Target, a RelE/StbE family addiction module toxin from Coriobacteriia: MSVYELVFTRGAQSEYAALDGSVRNMVDKGLARLRVRPDEIGKQLSGPLASCRELKFRADGLRVIYRIRNGQVCIVDILAIGQRDRGKVFTDAQRRL

Starting antibody Fv, with heavy (HC) and light (LC) chains each numbered sequentially: VH: QVQLVQSGAEVKKPGASVKVSCKASGYTFTDYVMHWVRQAPGQGLEWMGRINPGNGNTKYAPRLQDRVTMTRDTSTSTVYMELSSLRSEDTAVYYCARNLDVFDNYWGQGTTVTVSS VL: DVVMTQSPLSLPVTLGQPASISCKSSQSLVPGSGIIHLNWFQQRPGQSPRRLIYWLSNRDSGVPDRFSGSGSGTDFTLKISRVEAEDVGVYYCMQSRQNPFTFGQGTRLEIK

Here is the predicted structure of the unmutated complex.
């Protein structure tokens, strides 16, 4: 069974570092799930982000935008972490492709 | 080219407050978390808290939570740390630091705060 | 609070020889994400601290490759493969798994 390696964009690293307390713990649990079943647990996005998926976190409207790369090494690119409102997290993810 | 320049040394009496500034340049100020770390004379490092300058959100070390306030001014790319009800054990060098736990960490030069009667 | 315990606290080393600094955490620094929230800092005499390594083993820009970090769970090590005169200073580990972030008490590295 493949375990995916998580690769953070620099922007996603900064967004991850800004997470706090229970929010970071919740995100860490979601990231652990992405390492095992990244194609089963998120929602595929459309348009300019059609190569990407989002993992939603119910309480805060928080999203992790990611892209799966299957090759000799199985990789999940973590593109952006942030609130959904006003589309900022999606705009940031698109810039980081 | 990233620089963090802190305000000058302060001498305070017990019970007073101090406000230390940290002016950032050479990068997009609002994209990176700023931390404050202090070091008492001859001692190790103590994390005081952090501020996200993009939205102003803060987290403080629980031991300092009732006395510390961190703010920022995005128009001047400056963060501030204010410590109230000063005690002699607050005598330390105070540092601002960008990104303690992710890529591209930078530190200010430090600000000496001396609390004495 | 997560307590970080370093050993040794004082480390005299001969120039050109390897050095190893241990850091132990009172709680695991590894969430299921695989990110290991252990960081290493250097403070040269009279200077601000400088980070060497973040997330266990990622060297910061400009940090020589003679510095390496390793470990698992609660046990972590900073290694210097060949100590140089510029390496004199105090080394701190820091956990960033949970608030408050906490540092070890420091290891003073000296040339003997």
């Amino acid at each position: 069974m493949s375990v995916y390696e998580l690769v953070f964009t620099r922007g996603a690293q900064s967004e991850y570092a800004a997470l706090d307390g229970s929010v970071r713990n919740m995100v860490d649990k979601g990231l652990a799930r992405l390492r095992v079943r990244p194609d089963e647990i998120g929602k595929q996005l459309s348009g300019p982000l059609a190569s990407c998926r989002e993992l939603k976190f119910r309480a805060d409207g928080l999203r992790v935008i990611y892209r799966i790369r299957n090759g000799q090494v199985c990789i999940v690119d973590i593109l952006a972490i942030g609130q959904r409102d006003r589309g900022k997290v999606f705009t940031d993810a698109q810039r980081r492709l | 080219q990233v620089q963090l320049v802190q305000s000058g040394a302060e001498v305070k009496k017990p019970g007073a407050s101090v406000k230390v500034s940290c002016k950032a340049s050479g990068y997009t100020f609002t994209d990176y978390v700023m931390h404050w770390v202090r070091q008492a004379p001859g001692q190790g490092l103590e994390w005081m808290g952090r501020i996200n300058p993009g939205n102003g959100n803060t987290k403080y070390a629980p031991r300092l939570q009732d006395r510390v306030t961190m703010t920022r001014d995005t128009s001047t790319s400056t963060v501030y740390m204010e410590l109230s009800s000063l005690r002699s054990e607050d005598t330390a060098v105070y540092y601002c630091a960008r990104n303690l736990d992710v890529f591209d960490n930078y530190w200010g030069q430090g600000t000496t705060v001396t609390v004495s009667s | 609070d997560v307590v970080m315990t370093q050993s040794p606290l004082s480390l005299p080393v001969t120039l050109g020889q390897p050095a190893s600094i241990s850091c132990k955490s009172s709680q695991s620094l590894v969430p299921g994400s695989g990110i290991i929230h252990l960081n290493w800092f250097q403070q040269r005499p009279g200077q601000s601290p400088r980070r060497l390594i973040y997330w266990l083993s990622n060297r910061d820009s400009g940090v020589p490759d003679r510095f390496s970090g390793s470990g698992s769970g609660t046990d972590f090590t900073l290694k210097i493969s060949r100590v140089e005169a510029e390496d004199v200073g105090v080394y701190y580990c820091m956990q960033s798994r949970q608030n408050p972030f906490t540092f070890g008490q420091g290891t003073r590295l000296e040339i003997k």

All structures and binding outcomes described here were predicted by a computational model rather than measured.

## Step 1: HC Phe103→Ala

In the starting sequence, which served as the first working design, HC Phe103 of CDR-H3 lay against target Arg10 and Gln13 and hydrogen-bonded to Gln13 through its backbone. The alanine variant ranked about level and was not kept. The backbone bond survived the loss of the ring's packing, and HC Tyr32 gained contact with target Ser14, suggesting that the ring was dispensable.

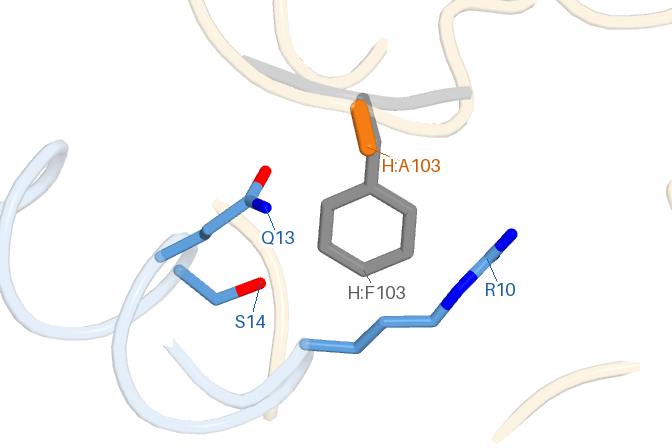
HC Phe103→Ala, with the old side chain in gray, the new one in orange and target Arg10, Gln13 and Ser14 in blue. Each close-up shows one of several predicted models, with close polar atoms joined by dashes; the text counts only contacts that most of the models share.

## Step 2: HC Asp101→Arg

This mutation reversed the charge of a CDR-H3 residue that formed a salt bridge with target Arg24. It was predicted to diminish binding and was dropped. The variant could not be placed reliably on the target, possibly because a long, positive side chain was unwelcome beside Arg24.

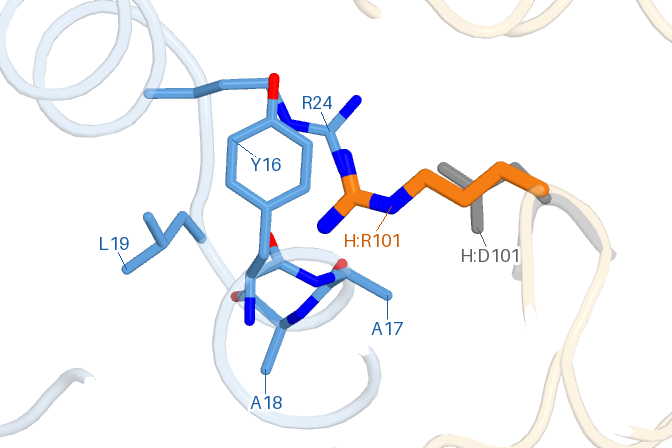
HC Asp101→Arg overlaid on the earlier pose, with target Tyr16, Ala17, Ala18, Leu19 and Arg24.

## Step 3: LC Tyr54→Arg

LC Tyr54, a framework residue, only grazed target Gln13. With arginine there, the design scored far below the working design and was set aside. No dependable complex emerged. So slight an original contact did not explain the size of the loss, although the tyrosine may have supported neighboring loops.

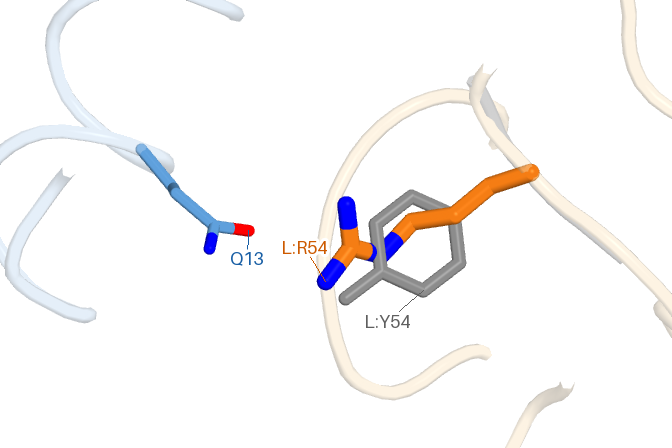
LC Tyr54→Arg overlaid on the earlier pose, with target Gln13.

## Step 4: LC Gly32→Lys

LC Gly32 in CDR-L1 made glancing contact with target Ala32 and Arg35. The lysine variant came out behind in the prediction, so glycine stayed. Its binding mode was uncertain, but an added positive charge plausibly suited this helix poorly, given target Lys29 and Arg35 nearby.

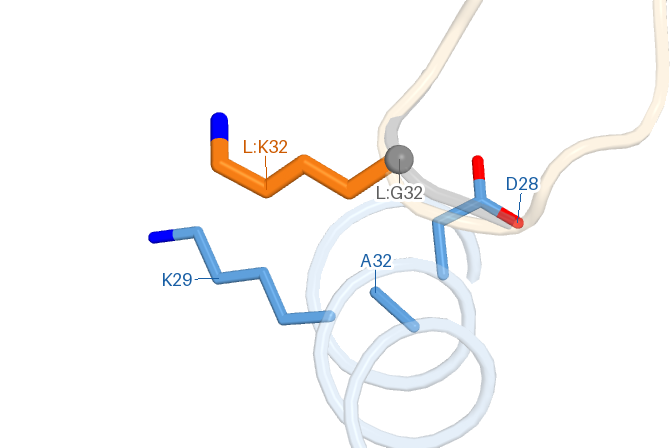
LC Gly32→Lys with target Asp28, Lys29 and Ala32.

## Step 5: HC Val102→Ile

HC Val102 in CDR-H3 rested on the helical target residues Gln13 and Ala17. Isoleucine, one carbon larger, was expected to reduce affinity and was not adopted. The model found no convincing arrangement for the complex, perhaps because there was little spare room against the helix.

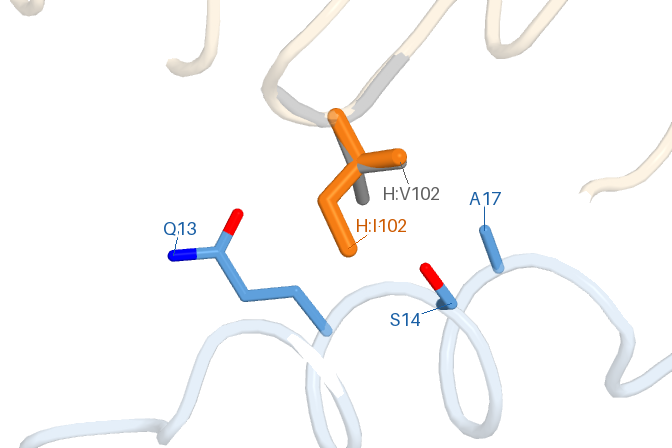
HC Val102→Ile overlaid on the earlier pose, with target Gln13, Ser14 and Ala17.

## Step 6: HC Val102→Thr

The same valine, in contact with target Gln13 and Ala17, was next changed to the similarly shaped but polar threonine. This variant also ranked lower, and valine was retained. Its placement was again unresolved. Together, the two mutations suggested that the position needed both the size and the nonpolar surface of valine.

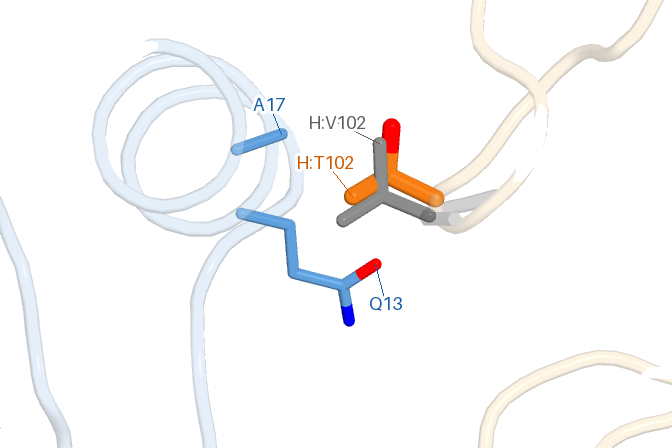
HC Val102→Thr with target Gln13 and Ala17.

## Step 7: LC Ile35→Phe

LC Ile35 in CDR-L1 sat against the aromatic rings of target Phe8 and Tyr16. Phenylalanine was predicted to diminish binding and was discarded. No trustworthy structure was obtained. A larger, rigid ring may have been unable to fit where the branched aliphatic side chain did.

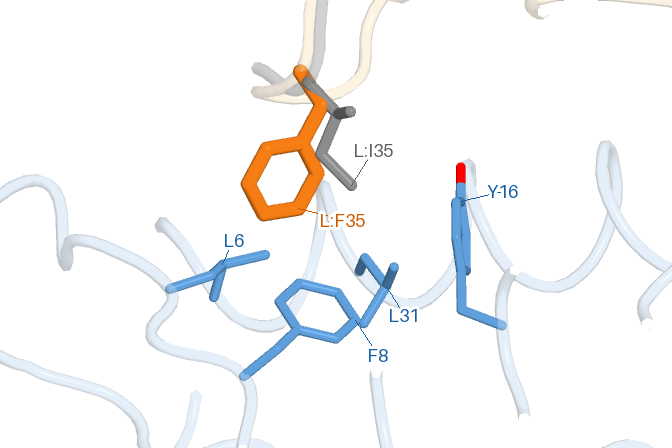
LC Ile35→Phe overlaid on the earlier pose, with target Leu6, Phe8, Tyr16 and Leu31.

## Step 8: LC Ser96→Trp

LC Ser96 in CDR-L3 used its backbone to hydrogen-bond with target Arg24. The tryptophan variant scored below the working design and went no further. Its position on the target was poorly defined, and crowding by the bulky indole was one possible cause.

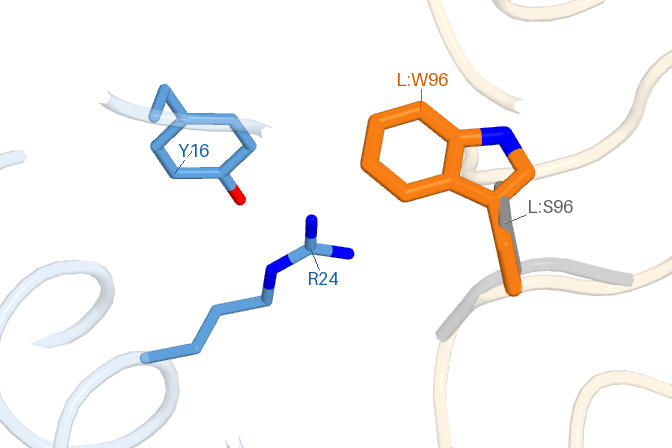
LC Ser96→Trp overlaid on the earlier pose, with target Tyr16 and Arg24.

## Step 9: LC Pro31→Ala

LC Pro31 in CDR-L1 packed against target Asp28. The alanine variant came out ahead in the prediction and became the working design. Alanine only brushed target Tyr16 and Asp28, and LC Trp55 lost its packing against Tyr16, so the contacts did not account for the gain. Removing proline's backbone constraint may have let the loop settle more favorably.

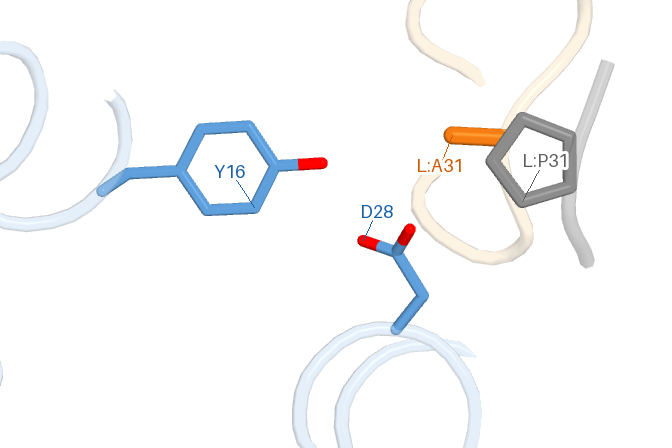
LC Pro31→Ala with target Tyr16 and Asp28.

## Step 10: LC Gly32→Asp

In the new working design, LC Gly32 lay just within reach of target Asp28, Leu31, Ala32 and Arg35. Aspartate was expected to enhance affinity and was carried forward.

It packed against target Asp28 and Lys29 and formed a salt bridge with the lysine. LC Ser33 gained packing and a hydrogen bond with target Asp28, and LC Trp55 regained target Tyr16, while HC Arg50 lost its packing against target Ala18. A short side chain in place of flexible glycine may have steadied the loop on the helix; this step alone could not separate that effect from the charge.

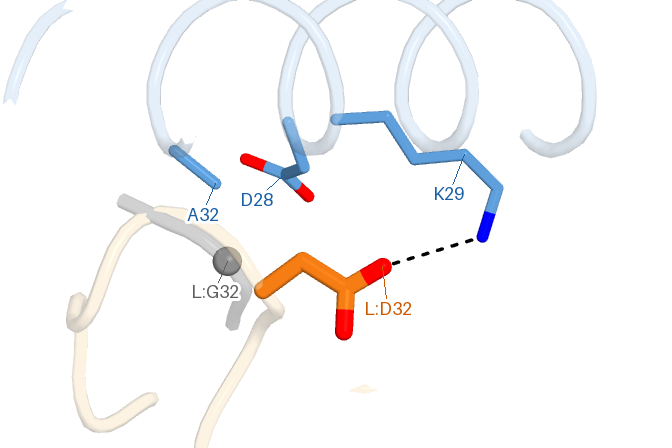
LC Gly32→Asp with target Asp28, Lys29 and Ala32.

## Step 11: LC Gly34→Glu

LC Gly34, further along CDR-L1, made marginal contact with target Arg35. Glutamate left predicted binding essentially unchanged and was not retained. It lay against Arg35 without forming a salt bridge, and this extra contact apparently offered little net benefit.

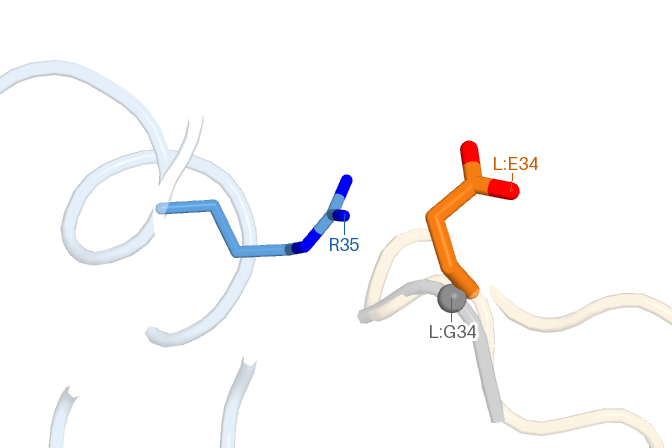
LC Gly34→Glu with target Arg35.

## Step 12: LC His37→Asp

LC His37 in CDR-L1 both packed against and hydrogen-bonded to target Tyr16. The aspartate variant ranked lower, so histidine stayed. Both interactions disappeared, leaving only a faint contact with target Arg24. Aspartate was probably too short to engage the tyrosine as the imidazole ring had.

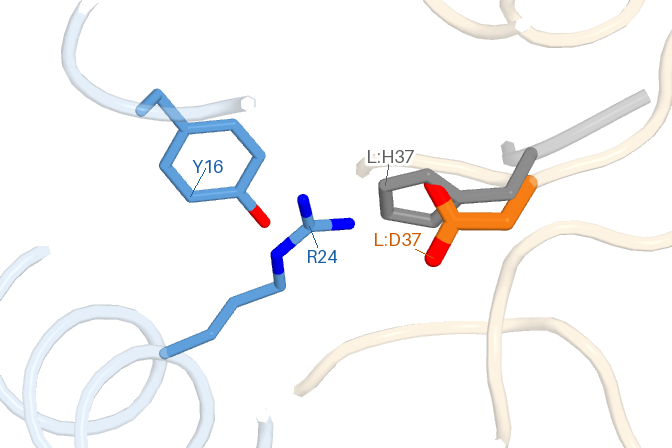
LC His37→Asp with target Tyr16 and Arg24.

## Step 13: LC Ser96→Glu

LC Ser96, with its backbone hydrogen bond to target Arg24, was this time replaced by glutamate. The mutation was predicted to diminish binding sharply and was rejected. Glutamate kept the backbone bond and added a salt bridge to Arg24, but HC Phe103 lost its backbone bond to target Gln13. As with tryptophan, a larger side chain may have disturbed its surroundings, here at a cost that the charge pair did not repay.

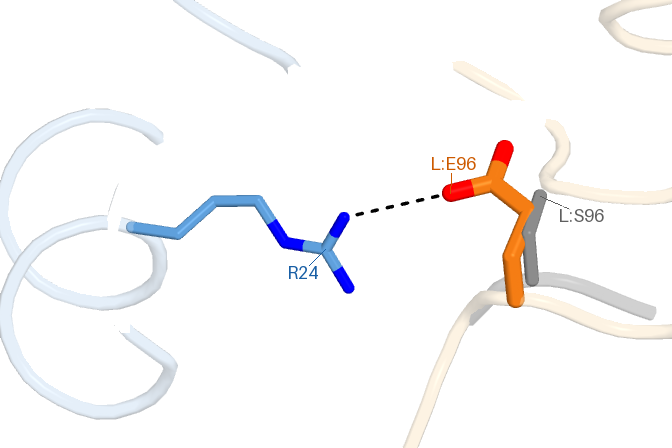
LC Ser96→Glu with target Arg24.

## Step 14: HC Asp101→Thr

HC Asp101, still salt-bridged to target Arg24, was exchanged for the small, neutral threonine. The mutation was predicted to boost binding and joined the working design.

Threonine gave up the salt bridge and only skimmed target Ala17. Elsewhere, HC Arg50 again packed against target Ala18, HC Asn99 hydrogen-bonded to target Ser14, and LC Tyr54 closed onto target Gln13. A compact, uncharged residue may have allowed better seating along the helix, outweighing the lost charge pair.

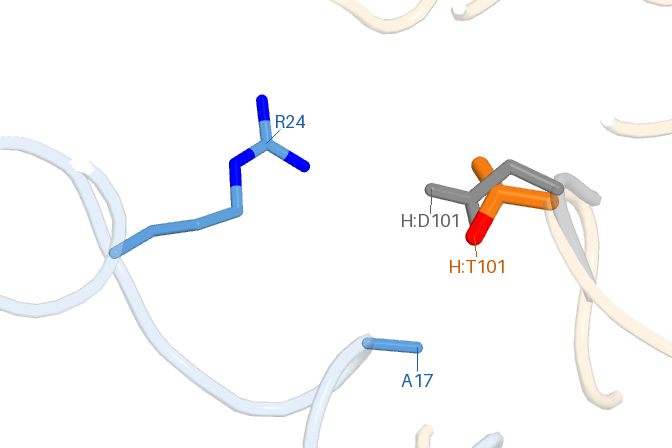
HC Asp101→Thr with target Ala17 and Arg24.

## Step 15: HC Gly54→Lys

HC Gly54 in CDR-H2 had no consistent contact with the target. The lysine variant scored on a par with the working design and was not taken up. Lysine found no stable partner either, and HC Lys59 lost contact with target Asp20. The mutated position probably lay outside the binding surface.

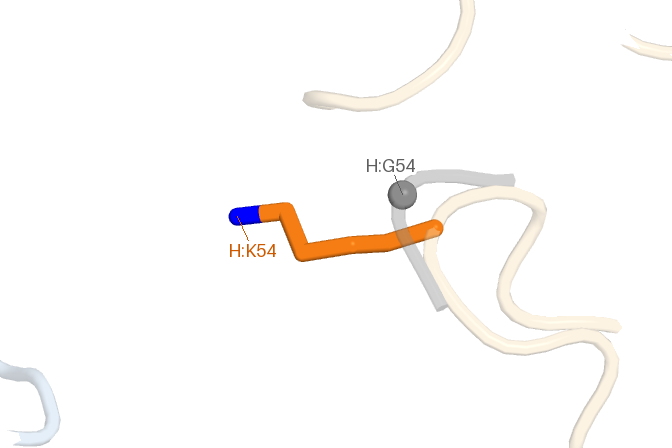
HC Gly54→Lys, with no target residue near enough to be drawn.

## Step 16: HC Phe103→Pro

HC Phe103 now rested on target Arg10 and retained its backbone bond to target Gln13. Proline was expected to reduce affinity and was not kept. It packed against both residues, but the backbone bond vanished, as did the packing and hydrogen bond between LC Tyr54 and Gln13. A new hydrogen bond from LC Arg97 to target Asn25 did not compensate. Since alanine had been tolerated, the likely cause was proline's constrained backbone, which lacks an amide hydrogen.

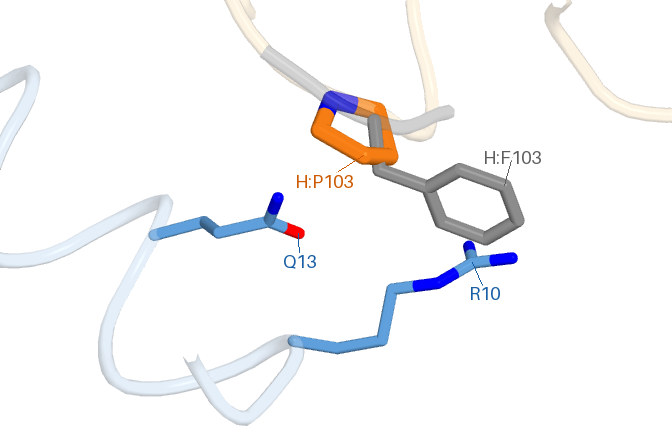
HC Phe103→Pro with target Arg10 and Gln13.

## Step 17: LC Asp32→Ala

LC Asp32 lay against target Asp28 and Lys29 and formed a salt bridge with the latter. Alanine came out about even in the prediction, and aspartate remained in place. Alanine preserved the packing without the salt bridge, while HC Lys59 lost contact with target Asp20. The gain in step 10 therefore probably owed more to a small side chain replacing glycine than to negative charge.

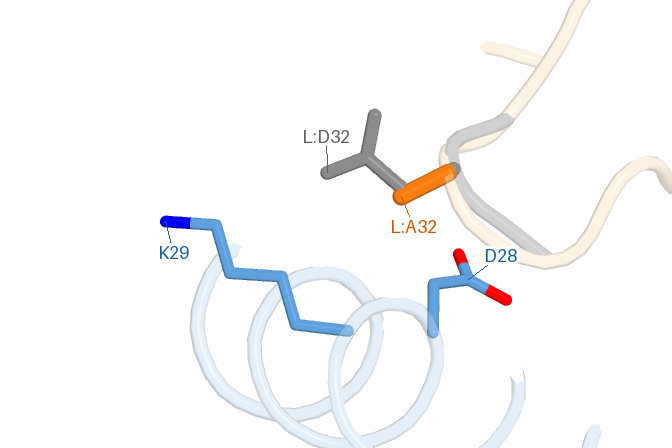
LC Asp32→Ala with target Asp28 and Lys29.

## Step 18: HC Asn99→Ile

HC Asn99 in CDR-H3 hydrogen-bonded to target Ser14. The isoleucine variant ranked far lower and was discarded. It yielded no reliable model of the complex. A branched, nonpolar side chain could not supply that hydrogen bond and may also have distorted the loop.

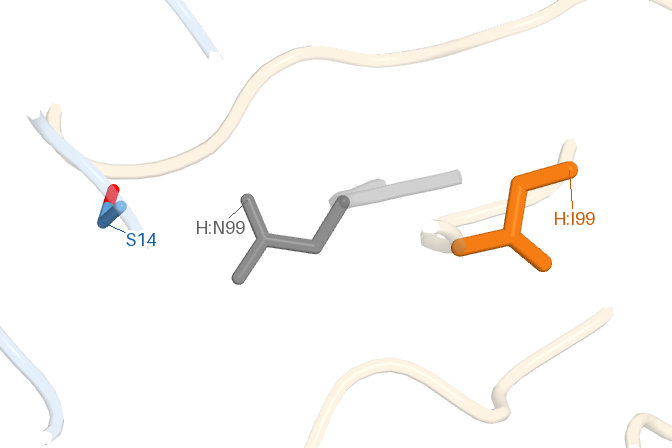
HC Asn99→Ile with target Ser14.

## Final design and target preferences

The best design overall was the one reached in step 14, carrying LC Pro31→Ala/LC Gly32→Asp/HC Asp101→Thr. It ranked far higher than the starting design, and its interface was predicted with confidence.

Final sequence: VH: QVQLVQSGAEVKKPGASVKVSCKASGYTFTDYVMHWVRQAPGQGLEWMGRINPGNGNTKYAPRLQDRVTMTRDTSTSTVYMELSSLRSEDTAVYYCARNLTVFDNYWGQGTTVTVSS VL: DVVMTQSPLSLPVTLGQPASISCKSSQSLVADSGIIHLNWFQQRPGQSPRRLIYWLSNRDSGVPDRFSGSGSGTDFTLKISRVEAEDVGVYYCMQSRQNPFTFGQGTRLEIK

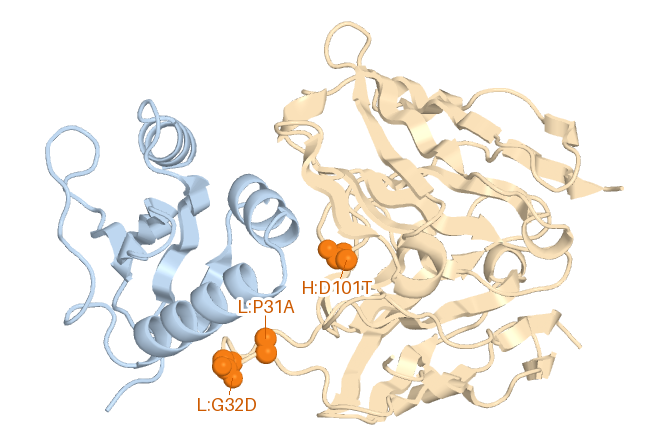
The final complex, with the target in pale blue, the binder in pale orange and the side chains changed from the start as orange spheres.

Along the target helix from Arg10 to Ala18, the predictions favored a closely fitted CDR-H3: a hydrogen-bonding asparagine at HC 99, a small neutral residue at HC 101 and valine at HC 102. At HC 103, a backbone able to bond with target Gln13 appeared to matter more than the ring. Tyrosine was strongly preferred to arginine at LC 54, also beside Gln13. HC Val33 and Arg50 met the end of this helix, and LC Trp55 covered target Phe8, Gln13 and Tyr16, but these binder positions were not varied.

Around target Phe8 and Tyr16, the predictions favored an aliphatic isoleucine at LC 35 and, at LC 37, a histidine that could both pack and hydrogen-bond. Facing target Asp28 and Lys29, they favored small side chains: alanine at LC 31 and aspartate or alanine at LC 32. LC 96 fared best as serine, engaging target Arg24 through its backbone.

The predictions disfavored long positive side chains at HC 101, LC 32 and LC 54, extra bulk at HC 102, LC 35 and LC 96, polarity at HC 102, and proline at HC 103. Salt bridges were a poor guide to predicted affinity for this target, which seemed to depend more on close fit and intact hydrogen bonds.